Mutating an antibody Fv against a bat UPAR/Ly6 domain-containing protein

The target was a UPAR/Ly6 domain-containing protein from the vesper bats (Vespertilionidae), possibly a single domain of it. The site lay across several strands and their adjoining loops.

Target sequence: ALRCFKCDLLNATGVCEHGEGSCQAMGSQECFLRKVYEDDRFQYGYQGCRDLCISMFILKPNTLVTIECCHDVSFCNRL

Starting Fv, heavy and light variable domains: VH: QVQLQQSGPELVRPGVSVKISCKGSGYTSTSRLMHWVKQSHAESLEWIGVIILDSGQANYNQKFKDKATMTVDISSSTAYLELARLTSEDSAIYYCARRAPSHGSFLYWGQGTLVTVSS VL: DIVMTQTPKFLLVSAGDKVTITCKASQSVDNYLTWYQQKPGQSPKLLIYYASNRHAGVPDRFTGSGYGTDFTFTISTVQAEDLAVYFCQQLYTNTRTFGGGTKVEIK

Folding the sequences together gives this model.
């Protein structure tokens, strides 16, 4: 079974401030990591288990949001 | 301090591929972007796409997704643009560019690489 | 994709004239609009970001304004060294799009 890191808020130093734990990816879920950068500096992120996860990124003038999905090994969604 | 050095001009025949390099220096960002821009003539700039230098994840202008492939050598911070099945319409100057982090405008540009596809 | 319509395509002016270039976006891009200058044989050079902010070292004669869909770039007193092609670019969407360029020549 696929298990993933779970964190409701990763801070800029990579420490989980809220909701630290793990989740089991059920059905078609994958491990999920979302990272938000401002001025090319990491600001915060989220980890968990997610349905219909698609790796992508969104680019605004000073903001980059990346979404990384994986299912190859448990805890592959590490920061 | 950021400097972008591109590979030299290419004169190629139709139907082949070409691979252009862009090597950056003078930055230490943990997340960096490289943009590619095509200039077919003095009054025509087209955005090809952007690649994240730390992961190789790329986003393409739909117009170029079947023509261009962006890659990166993470260890050397060198970005590459490969253009496939070249035609005369691909003759252009190709630029790499990097954004200013605070507003996203292309502040740092390579010197350009001229690609000429002979008929 | 957002289409940027830049006018005029060509200006022939005398030194000291005022130059006005406009860009119109097919949908709102807020103030995420950049102006570049490209002199012959050179790479593009940043002039103005966020519609109205001059990049460091850019002379005061270059100004920009606008929000949403309608943007204006002005050279208040054009000088011989301002001979170039000028481009706008929107940064609102992932697909960055440029205007069609304005060639400015000095007679």
């Amino acid at each position: 079974a696929l298990r993933c890191f779970k964190c409701d808020l990763l801070n800029a130093t990579g420490v989980c401030e809220h909701g630290e734990g793990s989740c089991q990816a059920m059905g078609s879920q994958e491990c999920f990591l979302r990272k938000v950068y401002e001025d090319d500096r990491f600001q915060y992120g989220y980890q968990g288990c997610r349905d219909l996860c698609i790796s992508m990124f969104i680019l605004k003038p000073n903001t980059l949001v990346t979404i990384e999905c994986c299912h190859d090994v448990s805890f592959c969604n590490r920061l | 301090q950021v400097q972008l050095q591109q590979s030299g001009p290419e004169l190629v025949r139709p139907g082949v591929s070409v691979k252009i390099s862009c090597k950056g220096s003078g930055y230490t960002s943990t997340s960096r972007l490289m943009h590619w821009v095509k200039q077919s003539h003095a009054e025509s700039l087209e955005w090809i796409g952007v690649i994240i230098l730390d992961s190789g994840q790329a986003n393409y202008n739909q117009k170029f997704k079947d023509k261009a492939t962006m890659t990166v050598d993470i260890s050397s911070s060198t970005a590459y643009l490969e253009l496939a099945r070249l035609t005369s319409e691909d003759s252009a100057i190709y630029y790499c560019a990097r954004r200013a982090p605070s507003h996203g405008s292309f502040l740092y540009w390579g010197q350009g690489t001229l690609v000429t596809v002979s008929s | 994709d957002i289409v940027m319509t830049q006018t005029p395509k060509f200006l022939l002016v005398s030194a000291g004239d005022k130059v006005t270039i406009t860009c119109k976006a097919s949908q709102s891009v807020d103030n995420y609009l950049t102006w570049y200058q490209q002199k012959p044989g050179q790479s593009p050079k940043l002039l103005i970001y966020y519609a109205s902010n001059r990049h460091a070292g850019v002379p005061d004669r270059f100004t920009g304004s606008g929000y949403g869909t309608d943007f204006t770039f002005t050279i208040s007193t054009v000088q011989a060294e301002d001979l170039a092609v000028y481009f706008c670019q929107q940064l609102y969407t992932n697909t960055r799009t440029f205007g069609g360029g304005t060639k400015v020549e000095i007679k």

On the target, strands supplied the hydrophobic Met56, Phe57, Leu59 and Leu64, along with Tyr37 and Lys60. One loop carried Pro61 and Asn62, and another the acidic Asp39 and Asp40. Binder residues are labelled heavy or light, and unlabelled residues are the target's. Numbering is sequential along each chain and follows no antibody scheme. All structures and binding effects were model predictions, so experiments might show something different.

Round 1 made light Tyr92Asn in CDR-L3, where the tyrosine's backbone hydrogen-bonded to Lys60. With this mutation, predicted binding was about the same, and the starting design remained the baseline, meaning the best design so far. The asparagine kept the backbone bond and added a side-chain bond to Lys60. The ring seemed dispensable, and the new bond may only have replaced bonds to water.

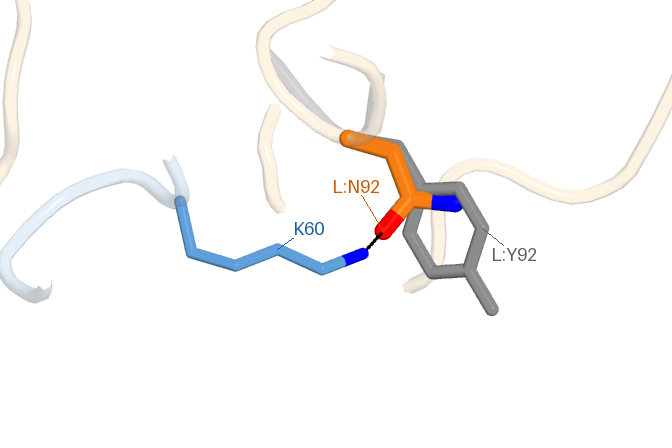
Light Tyr92Asn beside Lys60, with the old side chain in gray, the new one in orange and the target in blue. Only one of the repeated predictions is pictured each time, with dashes for its possible hydrogen bonds; only those that persist from model to model count as bonds in the text.

Round 2 made light Arg96Lys in CDR-L3. The arginine had rested against Leu59 and hydrogen-bonded to its backbone. The mutation seemed favorable to predicted binding and entered the baseline. Lysine kept both interactions. Elsewhere, heavy Asn59 gained a bond to the Phe57 backbone, while heavy Gln57, heavy Arg99 and light Asn94 lost bonds to the backbones of Met56, Lys60 and Phe57, respectively. The smaller cation may have fitted more easily, but the contacts did not clearly explain the gain.

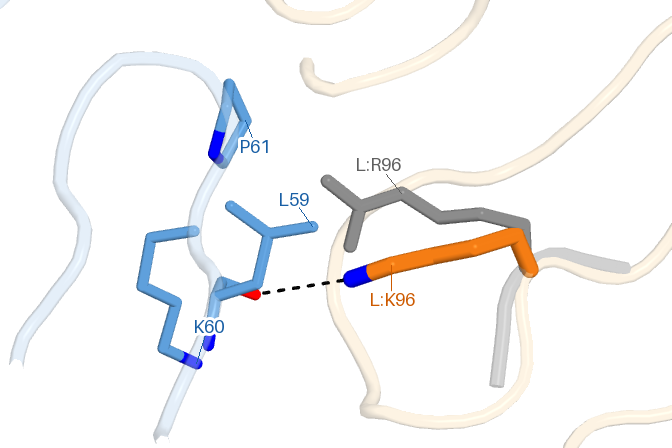
Light Arg96Lys with Leu59, Lys60 and Pro61.

Round 3 made heavy Gln57Met in CDR-H2, where the glutamine now only lay against Phe57. The variant was predicted to bind more strongly and became the baseline. Methionine touched Met56 and Thr66 as well as Phe57, and heavy Arg99 regained its bond to the Lys60 backbone. A flexible, nonpolar side chain probably suited this largely hydrophobic surface better than an amide with no bonding partner there.

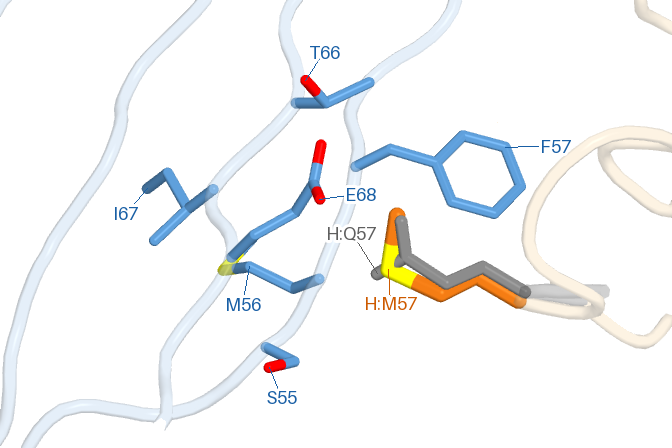
Heavy Gln57Met with nearby residues including Met56, Phe57 and Thr66.

Round 4 made heavy Arg99Ala in CDR-H3. The arginine had formed a salt bridge with Asp40 and hydrogen bonds to the backbones of Lys60 and Pro61. Owing to this mutation, the modelled complex weakened greatly, and arginine was retained. Alanine made no steady contact, and the binder shifted on the target. The long, charged side chain had probably anchored the Fv to both target loops.

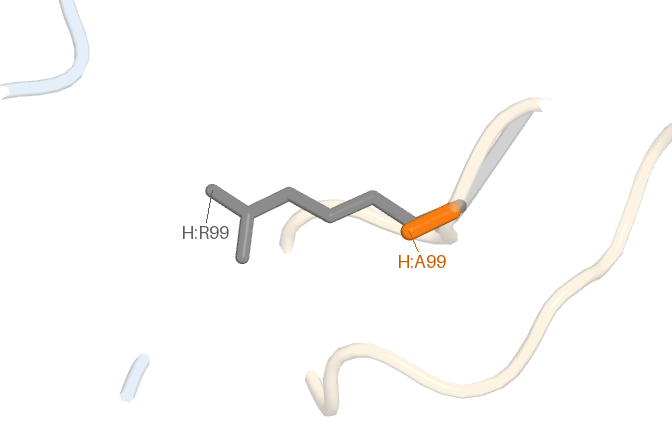
Heavy Arg99Ala, with the old binder laid onto the new pose and no target residue near enough to draw.

Round 5 paired heavy Met57Tyr with light Tyr32Phe in CDR-L1. The methionine had touched Met56, Phe57 and Thr66, and the light-chain tyrosine Pro61. The prediction was a much worse binder, so neither was kept. Light Phe32 still met Pro61, but heavy Tyr57 reached only Phe57. Heavy Arg32 lost contact with Leu64 and heavy Val50 with Leu59, and the bond to the Phe57 backbone passed from heavy Asn59 to light Asn94. A rigid ring may have fitted less well than methionine, though the mutations were not tested separately.

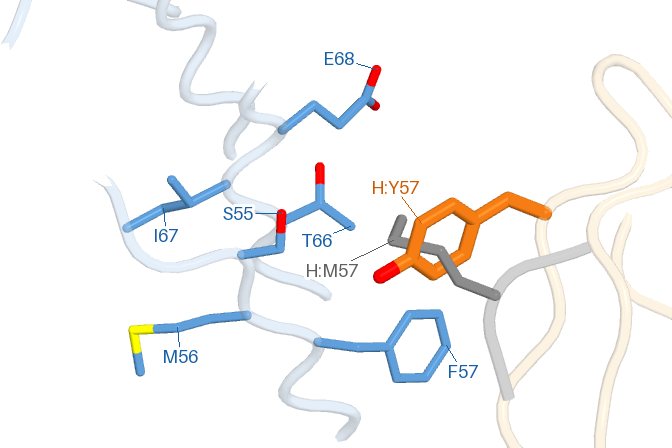
Heavy Met57Tyr with nearby residues including Met56, Phe57 and Thr66.

Round 6 made heavy Asn59Leu in CDR-H2, where the asparagine leaned on Phe57 and bonded to its backbone. Here predicted binding suffered, and the baseline stood. Leucine still touched Phe57 but could not form the bond, and heavy Val50 lost Leu59. Since the side chains are similar in size, the amide was probably what mattered.

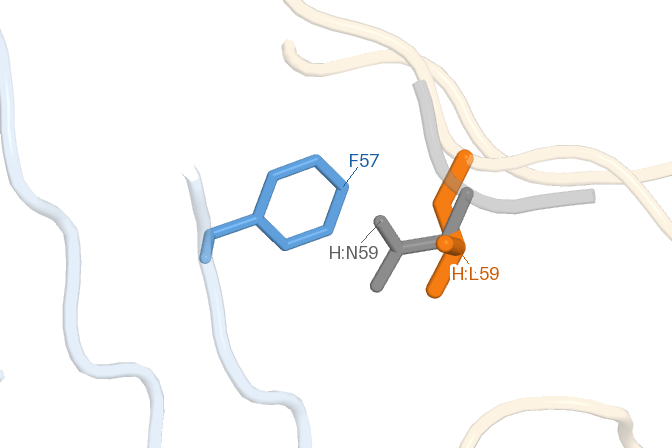
Heavy Asn59Leu beside Phe57.

Round 7 made light Leu91Ile in CDR-L3, where the leucine only grazed Pro61. Placed in the baseline, it appeared unfavorable to predicted binding and was dropped. Isoleucine settled against Pro61, but light Tyr50 lost its own contact with that proline. Branching nearer the backbone may have displaced a more useful neighbour.

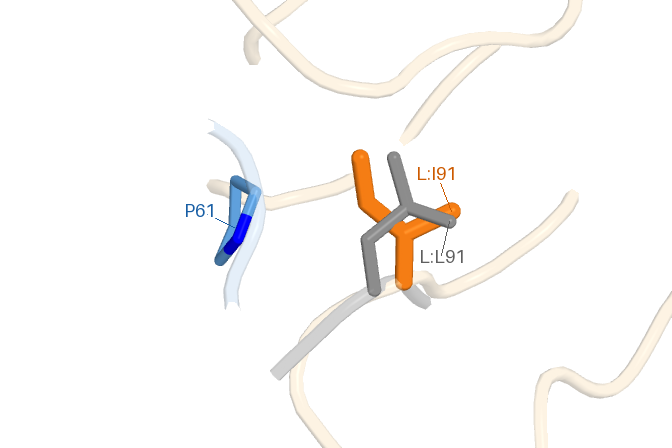
Light Leu91Ile beside Pro61.

Round 8 made heavy Ser102Lys in CDR-H3, where the serine brushed Asp39 and Asn62. The variant was expected to bind about as strongly, and serine stayed. Lysine lay against Asp39 and formed a salt bridge with it. The attraction may have been offset by the cost of shedding water and immobilizing a long side chain.

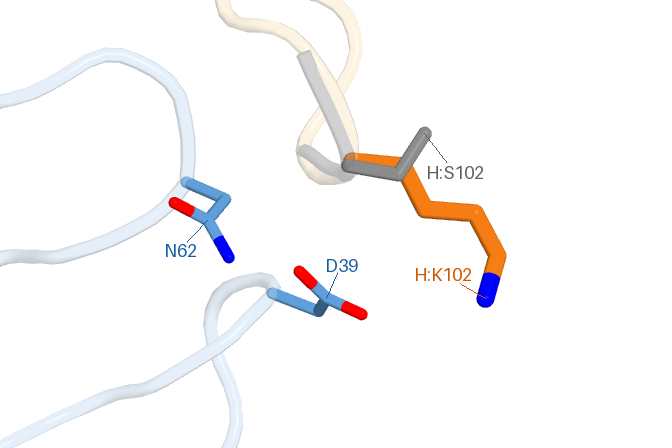
Heavy Ser102Lys with Asp39 and Asn62.

Round 9 made light Tyr50Val in CDR-L2, where the tyrosine rested on Pro61. The mutation weakened the modelled complex and was not kept. Valine had no lasting contact with the target, probably because it was too short. Together with round 7, this suggested that the contact between light Tyr50 and Pro61 was valuable, as pairings of aromatic rings with proline often are.

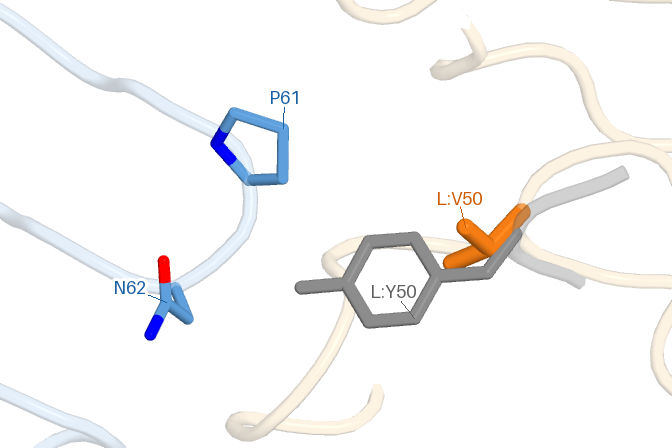
Light Tyr50Val with Pro61 and Asn62.

Round 10 made heavy Gly104Asp in CDR-H3. The glycine had shared a backbone-to-backbone hydrogen bond with Pro61. The computed result was a far worse binder, and glycine stayed. Aspartate touched Pro61 and bonded to the Asn62 backbone, but the original bond disappeared. So did the heavy Arg99 salt bridge to Asp40, the heavy Asn59 bond to Phe57 and the heavy Val50 contact with Leu59. Added bulk and charge at such a close approach probably disturbed the wider interface.

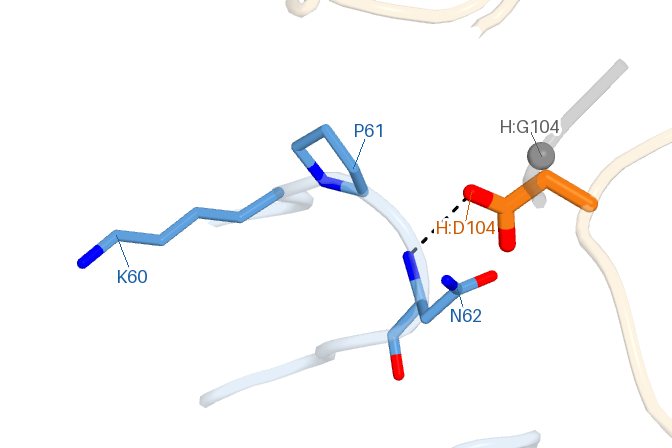
Heavy Gly104Asp with Lys60, Pro61 and Asn62.

Round 11 combined heavy Ser31Asp in CDR-H1 with light Tyr32Asp. The serine had made no steady contact, while the tyrosine lay against Pro61. With this pair, predicted binding improved, and both entered the baseline. Light Asp32 still met Pro61, and heavy Asp31 sat against Asp40 despite their like charges. Neighbouring heavy Arg32 now engaged Asp40 through packing, backbone hydrogen bonding and a salt bridge, while heavy Arg99 lost its bond to Lys60. The new hold on Asp40 may have outweighed the repulsion, but neither mutation could be credited alone.

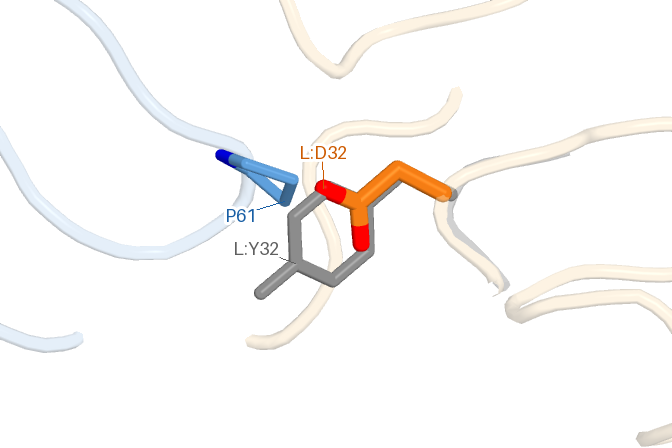
Light Tyr32Asp beside Pro61.

Round 12 made heavy Arg32Lys in CDR-H1. The arginine had touched Tyr37, Asp40 and Leu64, holding Asp40 by hydrogen bonds and a salt bridge. The swap seemed unfavorable to predicted binding and was discarded. Lysine bonded to Tyr37 and touched Leu64 but let go of Asp40, although the heavy Asp31 backbone gained a bond to it. Charge alone was apparently insufficient without arginine's longer reach and broad guanidinium group.

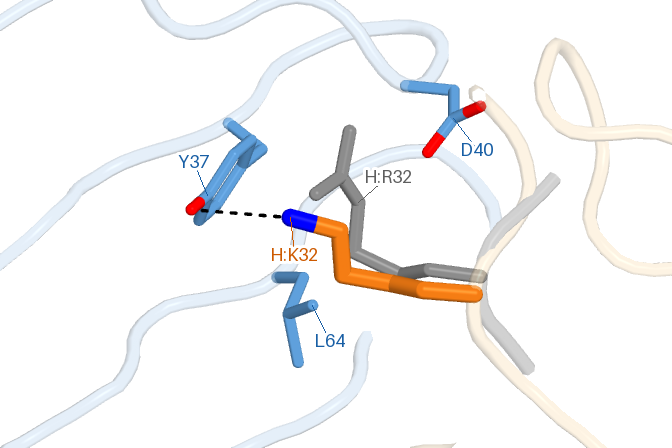
Heavy Arg32Lys with Tyr37, Asp40 and Leu64.

Round 13 combined heavy Arg32Lys with heavy Ala58Thr in CDR-H2. In the baseline, the arginine spanned Tyr37, Asp40 and Leu64, and the alanine skimmed Phe57. The variant was predicted to bind far less strongly and was set aside. Lysine scarcely reached Tyr37 and Asp40, and threonine still only skimmed Phe57. Comparison with round 12 suggested that threonine added a cost in this setting, which its own contacts did not explain.

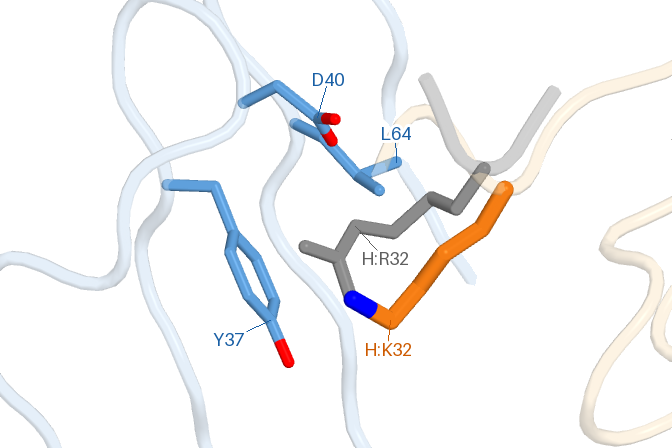
Heavy Arg32Lys in the paired variant, with Tyr37, Asp40 and Leu64.

Round 14 paired heavy His103Tyr in CDR-H3 with light Asn94Leu in CDR-L3. The histidine had lightly touched Pro61 and Asn62, and the asparagine had bonded to the Leu59 backbone. Owing to the pair, the modelled complex weakened greatly, and the baseline was unchanged. Tyrosine remained as peripheral as histidine, while leucine lost the bond and only brushed Phe57 and Leu59. That loss was a plausible cause, but neither mutation was tested alone.

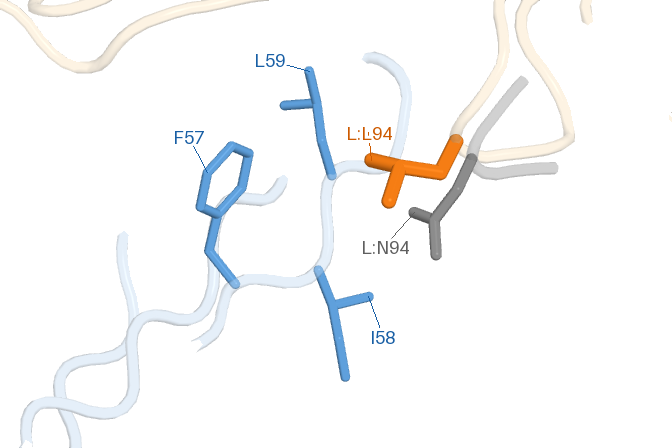
Light Asn94Leu with Phe57, Ile58 and Leu59.

Round 15 made heavy Arg32Phe, replacing the arginine that bonded to Asp40 and lay against Tyr37 and Leu64. The prediction was a worse binder, so arginine stayed. Phenylalanine touched the same residues without the hydrogen bonds or salt bridge. Heavy Ile52 also lost its packing against Leu64, as did light Lys96 against Leu59. As with lysine, losing the polar hold on Asp40 probably mattered.

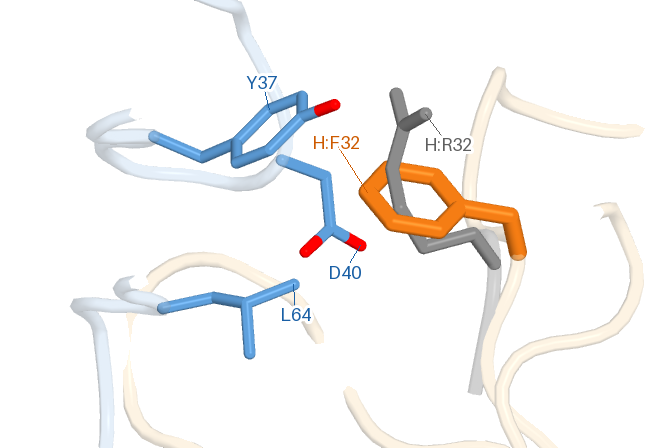
Heavy Arg32Phe with Tyr37, Asp40 and Leu64.

Round 16 combined heavy Asn59Ile with light Thr93Ser in CDR-L3. The asparagine had touched Phe57 and bonded to its backbone, while the threonine grazed Leu59. Predicted binding suffered greatly, and neither was kept. The variant could not be placed on the target with confidence, so its contacts were unknown. A cost from losing the amide would agree with round 6, but a contribution from the serine could not be excluded.

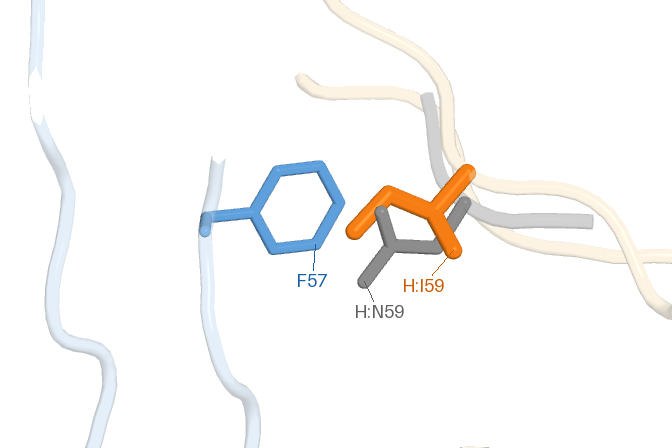
Heavy Asn59Ile beside Phe57, with the variant laid onto the earlier design's pose.

The best design overall came from round 11 and carried light Arg96Lys, heavy Gln57Met, heavy Ser31Asp and light Tyr32Asp. It was predicted to bind far better than the start, with a confidently modelled interface.

Final sequence: VH: QVQLQQSGPELVRPGVSVKISCKGSGYTSTDRLMHWVKQSHAESLEWIGVIILDSGMANYNQKFKDKATMTVDISSSTAYLELARLTSEDSAIYYCARRAPSHGSFLYWGQGTLVTVSS VL: DIVMTQTPKFLLVSAGDKVTITCKASQSVDNDLTWYQQKPGQSPKLLIYYASNRHAGVPDRFTGSGYGTDFTFTISTVQAEDLAVYFCQQLYTNTKTFGGGTKVEIK

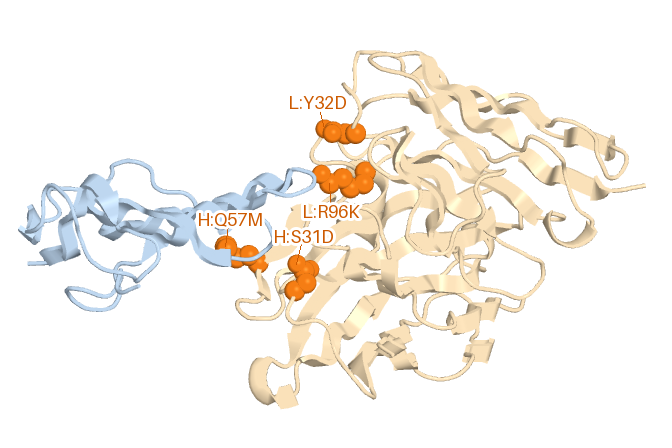
The whole final complex, with the target in pale blue, the binder in pale orange and side chains that differ from the start as orange spheres.

Along the target's strands, the predictions favored nonpolar side chains around Phe57, Leu59 and Leu64, supplied by heavy Leu33, Val50, Ile52 and the flexible heavy Met57. They also favored polar partners for the backbone there: heavy Asn59 at Phe57, and light Asn94 and light Lys96 at Leu59. At Asp40 they favored arginines at heavy 32 and 99, the former engaging it once aspartates were placed together at heavy 31 and light 32. Around Pro61 they favored an aromatic ring at light 50 and glycine at heavy 104.

They disfavored replacing backbone-binding amides with hydrophobic groups, substituting either arginine, and crowding Pro61 at the expense of existing contacts. An extra polar contact to Lys60 or Asp39 brought no clear predicted gain.